# Fitting a nanobody to an aromatic patch among charged residues

The site on this bacterial ABM domain-containing protein posed a mixed chemical problem. Aromatic side chains lay across its helices and loops, interspersed with acids, amides and a lysine. A binder had to cover the greasy surfaces while offering the neighbouring polar groups something in return for the water they would lose.

Target sequence: MFVVLYRWSLIHGAEESFVSAWQEVTKYFLDNFDSLGSRLHKGDDGIWYAYAQWKSAEQRNFAAENSPDLEDVFKQMRNATKERYSEIVLDIHSDLLKRGNLD

The starting binder was a 116-residue nanobody (VHH): EVQLVESGGGQVETGGSLRLSCQASGSTDEIDIYAWFRQRPGKEREFVATILTDTGRATYGSSVKGRFTISRDNAKSTVYLQMNSLKPEDTAVYYCYALLEKGHSWGQGTQVTVSS

In silico complex, binder last:
């Protein structure tokens, strides 16, 4: 399992554009590259966070490197982004989340 | 531990067609994605197409979309690339690729030459 946390600050007023592009990228990876899914969060610190799961770092890298259909969508995300911070790789140490459709 | 062997390469005239095959062996049940890449003369290896083994959903590089079709036969552990409307710029060594949960494998490559 490869778990990664992405972090962005967004250009003021560009939030809807960012979320739309992020959703398109995430659904594309789910549908075409066997992603295990992701959740996008707006932090109370003003930073946006995406928690993502993949079977491996190699599978994540393959998807990211070989998705030309997403070129314009990636550009839309970059254009909405003020700063993209370094990703944080996480290791699941304990998992006590309830499974459900509204978490 | 997946081995890949390509076949079906050769020489064809502009506008012609070829079908490439790639036979996988070993831990083939662990393959999540098959792909084709190519390396044109003097260029870096580039993405051509992918296919998910479980759903059959496929994606394509922009230069081949509409002309090439990737397909797979899971019972035979085989992936195919149907190449139609071939152009001289499609001349390359074509590589089969298999992505597992952990690790990947490359084939040895098969030469495709498209003459004017």

Numbering runs sequentially along each chain rather than following an antibody scheme. Every structure described here, and every gain, loss or tie, was computed rather than measured.

In the starting model, the binder's I33, F37, T50, Y97 and L99 gathered around target F62, with I33, T50 and L52 covering target F33. CDR2 ran along target D31 and N32, while CDR3 met target K55, S56, E58 and Q59. Binder D32 and K65 formed salt bridges with target K55 and D69, respectively. Each candidate was built on the best design so far, called the parent sequence, and all changes were in the binder.

## 1. L100M and H104E

With L100M and H104E introduced into CDR3, the predicted affinity for the target fell. Binder H104 had lain against target E58 and hydrogen-bonded to it, whereas the glutamate found no stable partner, plausibly because the two acids repelled each other. Binder M100 only grazed target S56 and Q59, losing the backbone hydrogen bond that L100 had made to Q59. Binder T50 also slipped off target F33, and binder L99 off target E58. The parent sequence was kept.

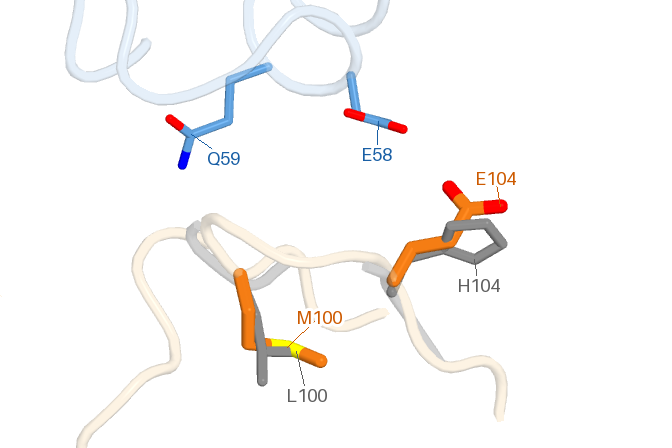
L100M and H104E near target E58 and Q59, with old side chains in gray, new ones in orange and target residues in blue. In every panel, a dashed line is a polar contact in that particular model; the discussion ignores those that don't recur across predictions.

## 2. L99I and G103N

The changes L99I and G103N, both in CDR3, sharply lowered the predicted affinity. Binder L99 had rested against target E58, Q59 and F62, and the backbone of binder G103 had hydrogen-bonded to E58. The candidate could not be placed reliably on the target, so its contacts were unknown. Isoleucine branches closer to the backbone than leucine, and asparagine is less flexible than glycine; either could have disturbed the loop.

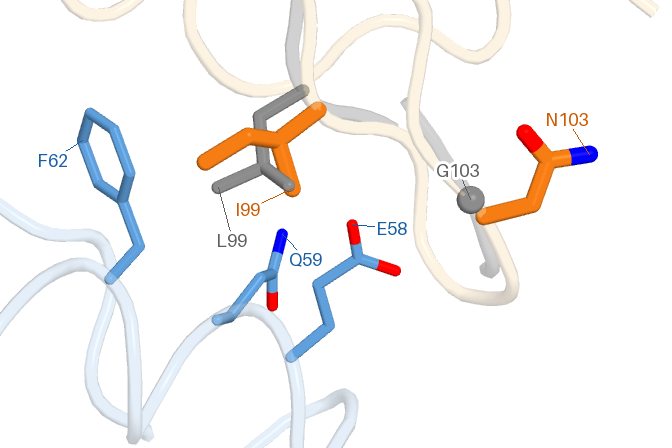
L99I and G103N, shown with target E58, Q59 and F62.

## 3. I33V and L99Y

Once I33V and L99Y were made, the modelled interaction was severely undermined. Binder I33, in CDR1, had spanned target F33 and F62, with binder L99 also leaning on F62. No trustworthy complex emerged. Valine may have left a gap between the rings, or tyrosine may have been too large for the leucine's place.

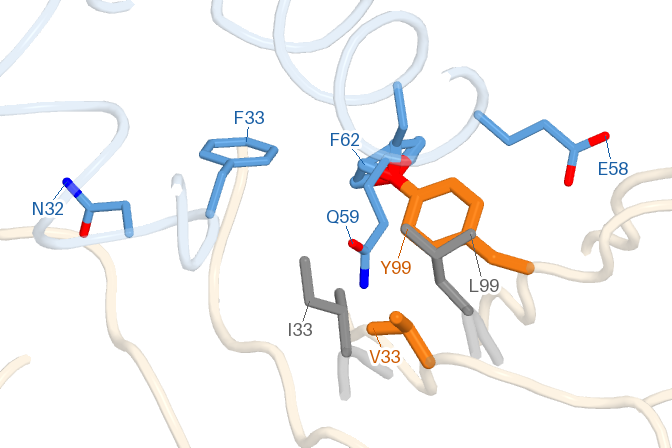
I33V and L99Y among target N32, F33, E58, Q59 and F62.

## 4. K102Y and G103S

With K102Y and G103S in place, predicted binding was weaker than for the parent sequence. Binder K102 had merely brushed target E58, while the tyrosine lay against target S56 and hydrogen-bonded to the backbone of target M1. Binder S103 kept the glycine's backbone bond to E58. These contacts did not explain the loss, though removing a positive charge near E58 or stiffening CDR3 might have contributed.

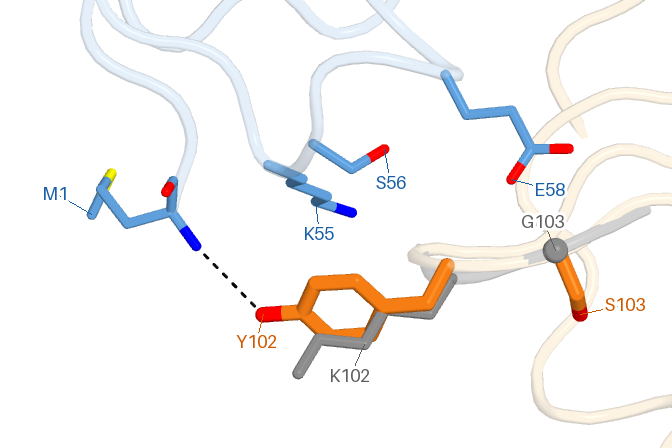
K102Y and G103S beside target M1, K55, S56 and E58.

## 5. R57S and Y97E

Against the parent sequence, R57S with Y97E likely lost on binding by a wide margin. Binder R57, in CDR2, had lain along target D31 and hydrogen-bonded to target N32, and binder Y97, at the base of CDR3, had pressed against target F62. The model settled on no dependable arrangement. Putting a carboxylate where one aromatic ring had met another seemed the harsher change, although the loss of the arginine could also have mattered.

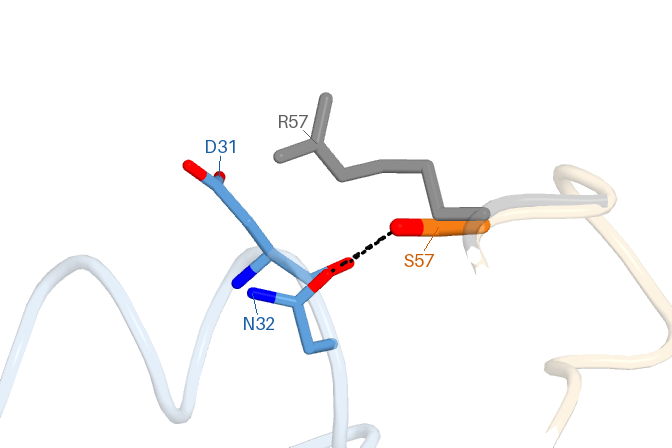
R57S near target D31 and N32.

## 6. T59P and E101Q

With T59P and E101Q introduced, the computed affinity fell steeply. In CDR2, the proline kept the threonine's contact with target N32 and added target F33. In CDR3, binder E101 had lain against target K55 and made a backbone hydrogen bond to target S56, but the glutamine only skimmed them.

Binder A35 gained contact with target F62, and binder D32 moved away from the like charge of target D34. However, the hydrogen bonds from binder D32 to target Q59 and from binder R57 to target N32 disappeared. Such scattered effects suggested a shifted fit, perhaps from proline distorting its strand or from a looser hold on target K55.

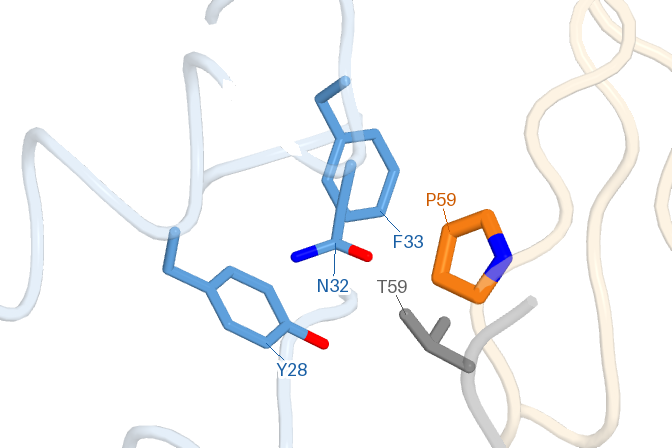
T59P with target Y28, N32 and F33.

## 7. L52A and L99I

Modifying the binder through L52A and L99I brought a large drop in predicted affinity. Binder L52, in CDR2, had covered target N32 and F33, a surface that alanine would be too short to reach. The binding mode became uncertain, as in the earlier candidate carrying L99I. That recurrence cast suspicion on the isoleucine next to target F62, but it had not been tested alone.

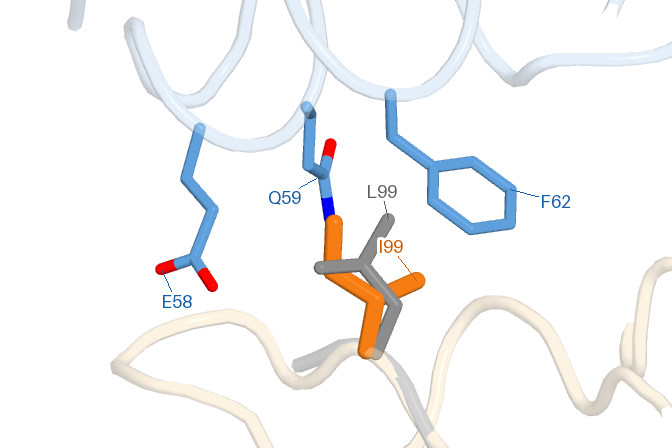
L99I near target E58, Q59 and F62, with the variant superimposed on the earlier design's pose.

## 8. L52F and T59E

Once L52F and T59E were made, the predicted interaction was greatly weakened. Both original binder residues had touched target N32, with L52 also reaching target F33, and the candidate yielded no reliable complex. Phenylalanine may have crowded this corner, while glutamate added negative charge to a loop already facing target D31 and D34. Neither a smaller nor a larger residue at binder position 52 had fared well, though each came with another change.

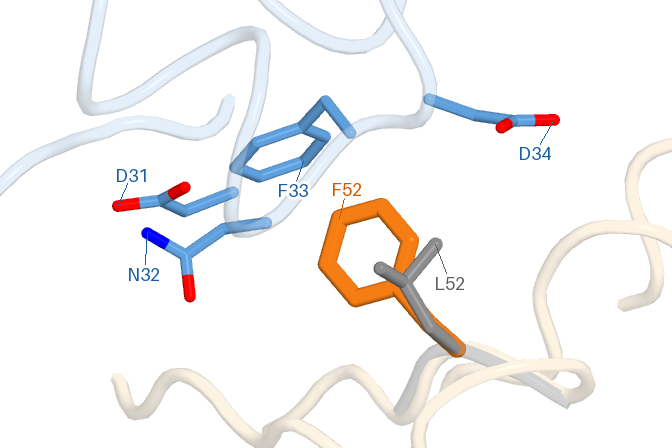
L52F near target D31, N32, F33 and D34, with the variant overlaid on the earlier design's pose.

## 9. T59Q and G103N

With T59Q and G103N in place, binding was predicted to be far weaker than for the parent sequence. Where binder T59 had simply touched target N32, the glutamine lay against both target Y28 and N32 and hydrogen-bonded to them. Binder N103 retained the backbone bond to target E58. Nothing in these contacts accounted for the drop. A modelled hydrogen bond need not repay the cost of dehydrating and immobilizing a flexible side chain.

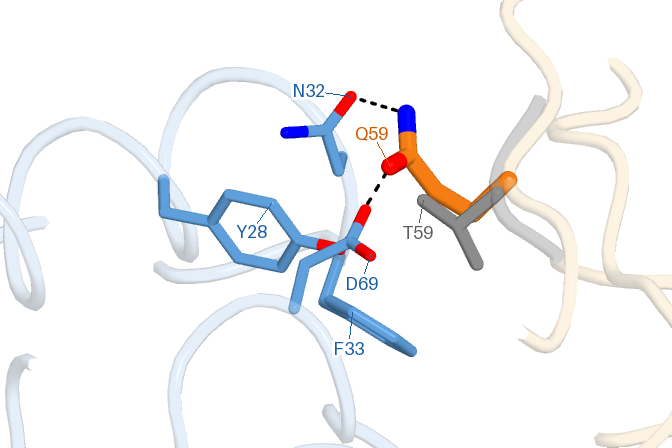
T59Q with target Y28, N32, F33 and D69.

## 10. R57S and A58H

Against the parent sequence, R57S with A58H likely tied on binding. The serine gave up the arginine's contacts with target D31 and N32 and instead hydrogen-bonded to the backbone of D31. Binder H58, like the alanine before it, hardly reached target N32, and binder T59 picked up target Y28. The arginine therefore appeared dispensable, which pointed to Y97E as the main problem in candidate 5. The parent sequence stayed as it was.

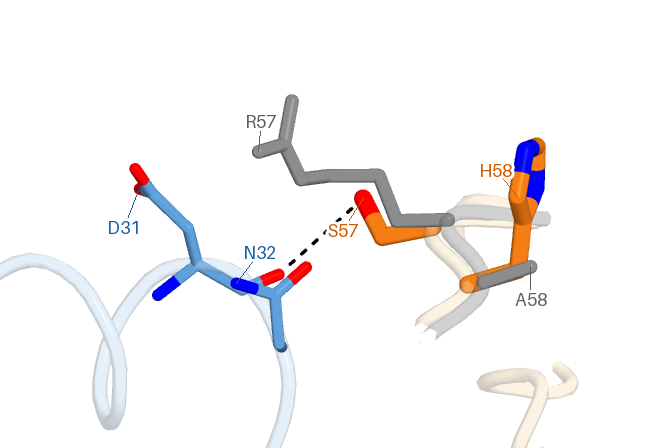
R57S and A58H beside target D31 and N32.

## 11. I33Q and L100N

With I33Q and L100N introduced, the predicted affinity rose. Binder Q33 kept the isoleucine's contacts with target F33 and F62 and added a hydrogen bond to the backbone of target N32. Glutamine plausibly suited this spot because its methylenes could lie against the rings while its amide reached a polar partner. Binder A35 also came into contact with target F62.

Binder N100 only brushed target S56 and Q59, without the leucine's backbone bond to Q59. The backbone bonds from binder E101 to target S56 and from binder G103 to target E58 were lost as well. The contacts made I33Q the more obvious source of the gain, but replacing a leucine with a polar residue at the margin could also have helped. Both changes entered the parent sequence.

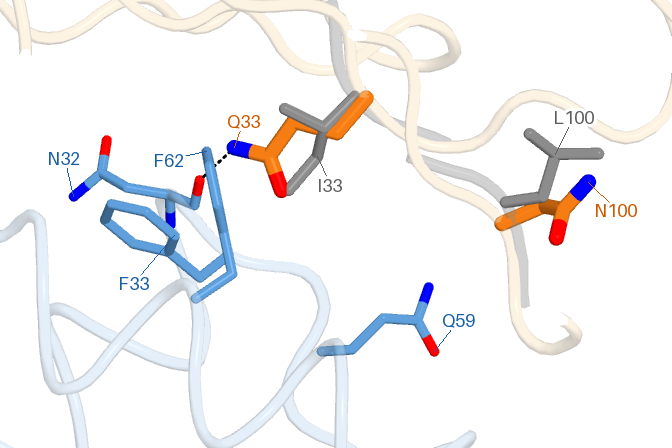
I33Q and L100N with target N32, F33, Q59 and F62.

## 12. R57H and T59Q

The pairing of R57H and T59Q sent the computed affinity sharply down. The histidine exchanged the arginine's contacts with target D31 and N32 for a hydrogen bond to the D31 backbone, much as serine had done. The glutamine again added hydrogen bonds to target Y28 and N32, residues that binder T59 was by now already touching. T59Q had thus appeared in two heavy losses with different partners, making it the likelier cause, although the contacts did not show why.

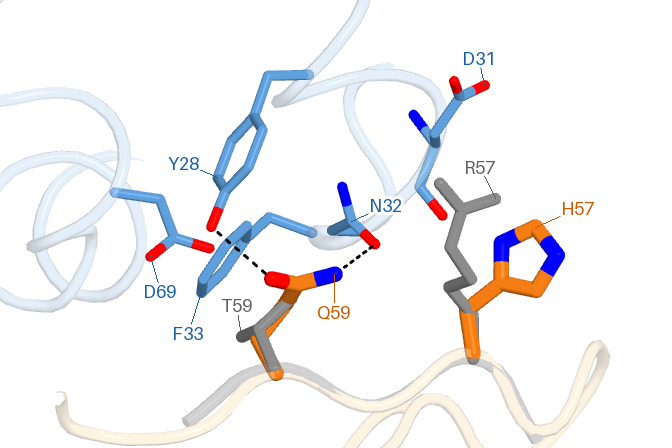
R57H and T59Q near target Y28, D31, N32, F33 and D69.

## 13. R57N and E101Y

Once R57N and E101Y were made, the predicted interaction was strengthened. Binder N57 replaced the arginine's contacts with a hydrogen bond to the backbone of target D31. Binder Y101 lay against target K55, as the glutamate had. An aromatic ring can shelter the aliphatic stem of a lysine, and removing an acid may also have helped on this largely acidic surface. Since serine and histidine had made the same backbone bond in candidates that did not improve, that bond alone was an unlikely explanation. The individual contributions remained unresolved, and both changes were carried forward.

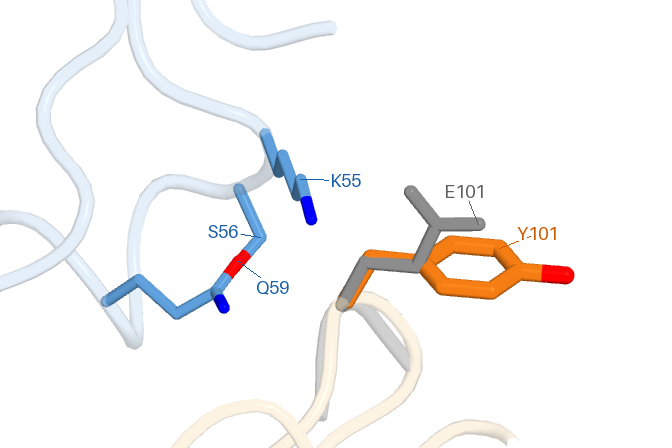
E101Y beside target K55, S56 and Q59.

## 14. Q33I and H104N

With Q33I and H104N in place, modelled binding was much weaker than for the parent sequence. The restored isoleucine still touched target F33 and F62 but could not make the glutamine's bond to the target N32 backbone. Binder N104 lost the histidine's hydrogen bond and close fit to target E58 and found no lasting alternative. Because a neutral replacement lost this contact just as glutamate had, charge repulsion was probably not the whole story; the histidine's shape and reach may have mattered too.

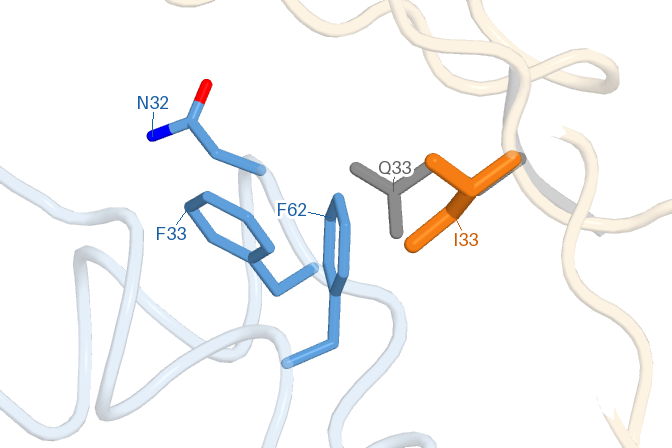
Q33I with target N32, F33 and F62.

## 15. D32N and A35V

Against the parent sequence, D32N with A35V, both in CDR1, likely lost heavily on binding. Binder D32 had sat uncomfortably near target D34, but it also formed a salt bridge with target K55 and a hydrogen bond with target Q59. Binder A35 had touched target F62. No convincing placement was found for the candidate. Asparagine would remove the salt bridge along with the repulsion, and valine may have lacked room beside the ring.

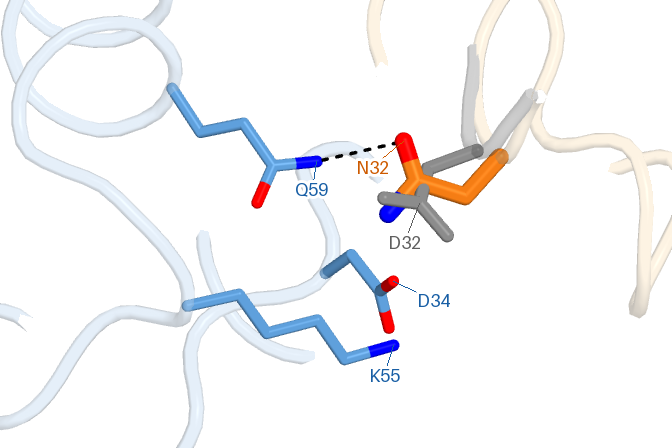
D32N near target D34, K55 and Q59.

## 16. T55S and L99W

With T55S and L99W introduced, the predicted affinity fell a long way. Binder T55, in CDR2, had scarcely touched target D31, whereas binder L99 had fitted against target E58, Q59 and F62. The complex could not be modelled with confidence. The bulky tryptophan seemed more likely to blame than the loss of a peripheral methyl group.

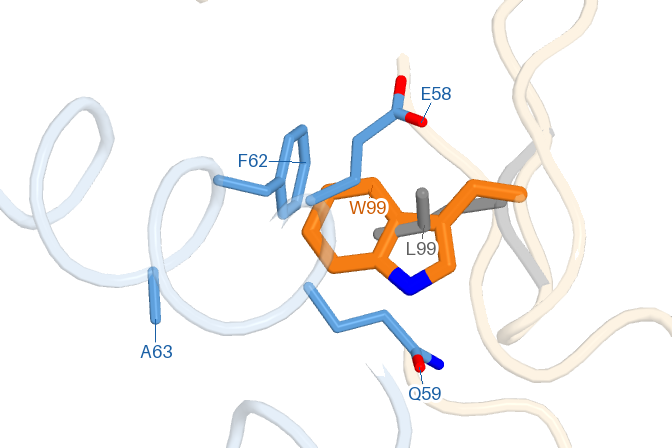
L99W near target E58, Q59, F62 and A63, with the variant placed on the earlier design's pose.

## 17. L99V and Y101T

Altering CDR3 through L99V and Y101T greatly reduced the predicted affinity. Both changes shortened side chains that had lain on the target, binder L99 against target E58, Q59 and F62, and binder Y101 against target K55. Again the binder's position was left undetermined. Smaller, larger and isomeric replacements for L99 had all ended this way, suggesting a need for leucine's particular shape, though each had been accompanied by another change.

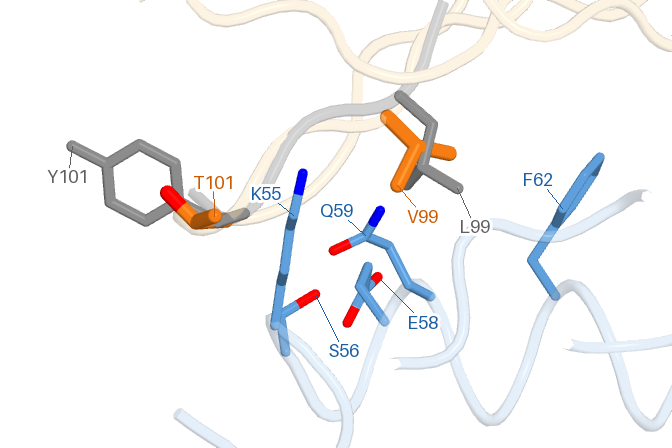
L99V and Y101T with target K55, S56, E58, Q59 and F62.

## The resulting design

The best design was candidate 13, carrying I33Q, R57N, L100N and E101Y. It was predicted to bind better than the starting nanobody, and its interface was modelled with confidence.

Final sequence: EVQLVESGGGQVETGGSLRLSCQASGSTDEIDQYAWFRQRPGKEREFVATILTDTGNATYGSSVKGRFTISRDNAKSTVYLQMNSLKPEDTAVYYCYALNYKGHSWGQGTQVTVSS

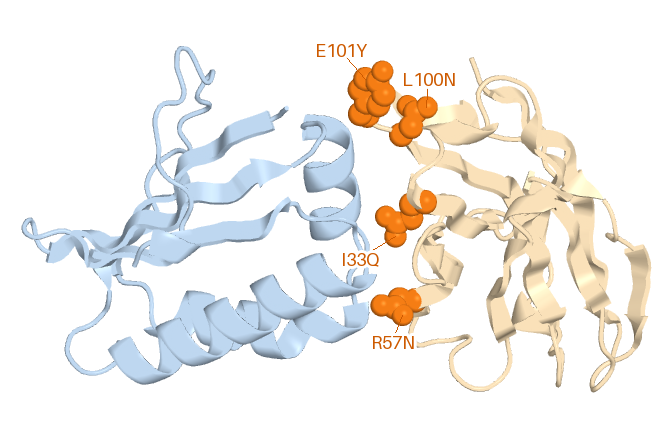
The whole final complex, with the target in pale blue, the binder in pale orange and the side chains that differ from the start as orange spheres.

## What this target wants from a binder

The predictions favored a close-fitting cover over target F33 and F62, supplied by binder Q33, A35, F37, T50, L52, Y97 and L99. The best designs kept leucine at binder positions 52 and 99, an aromatic ring at 97 and a small residue at 35. At binder position 33 they carried glutamine, which could both lie on the rings and bond to the target backbone. Framework residues extended the interface, with binder F47 on target N66 and P68 and binder K65 paired with target D69.

Around that core, the predictions favored binder D32 opposite target K55 and Q59, H104 against target E58, and Y101 along target K55. A short polar residue sufficed at binder position 57, and asparagine was accommodated at 100. Threonine at binder position 59 and glycine at 103 were never bettered.

Because changes came in pairs, the warnings apply to patterns more than to single residues. The predictions argued against reshaping binder L99 or L52, removing H104, placing new acids beside the target's rings or carboxylates, and putting proline or a longer polar side chain at binder position 59. Extra hydrogen bonds alone were a poor guide to predicted affinity.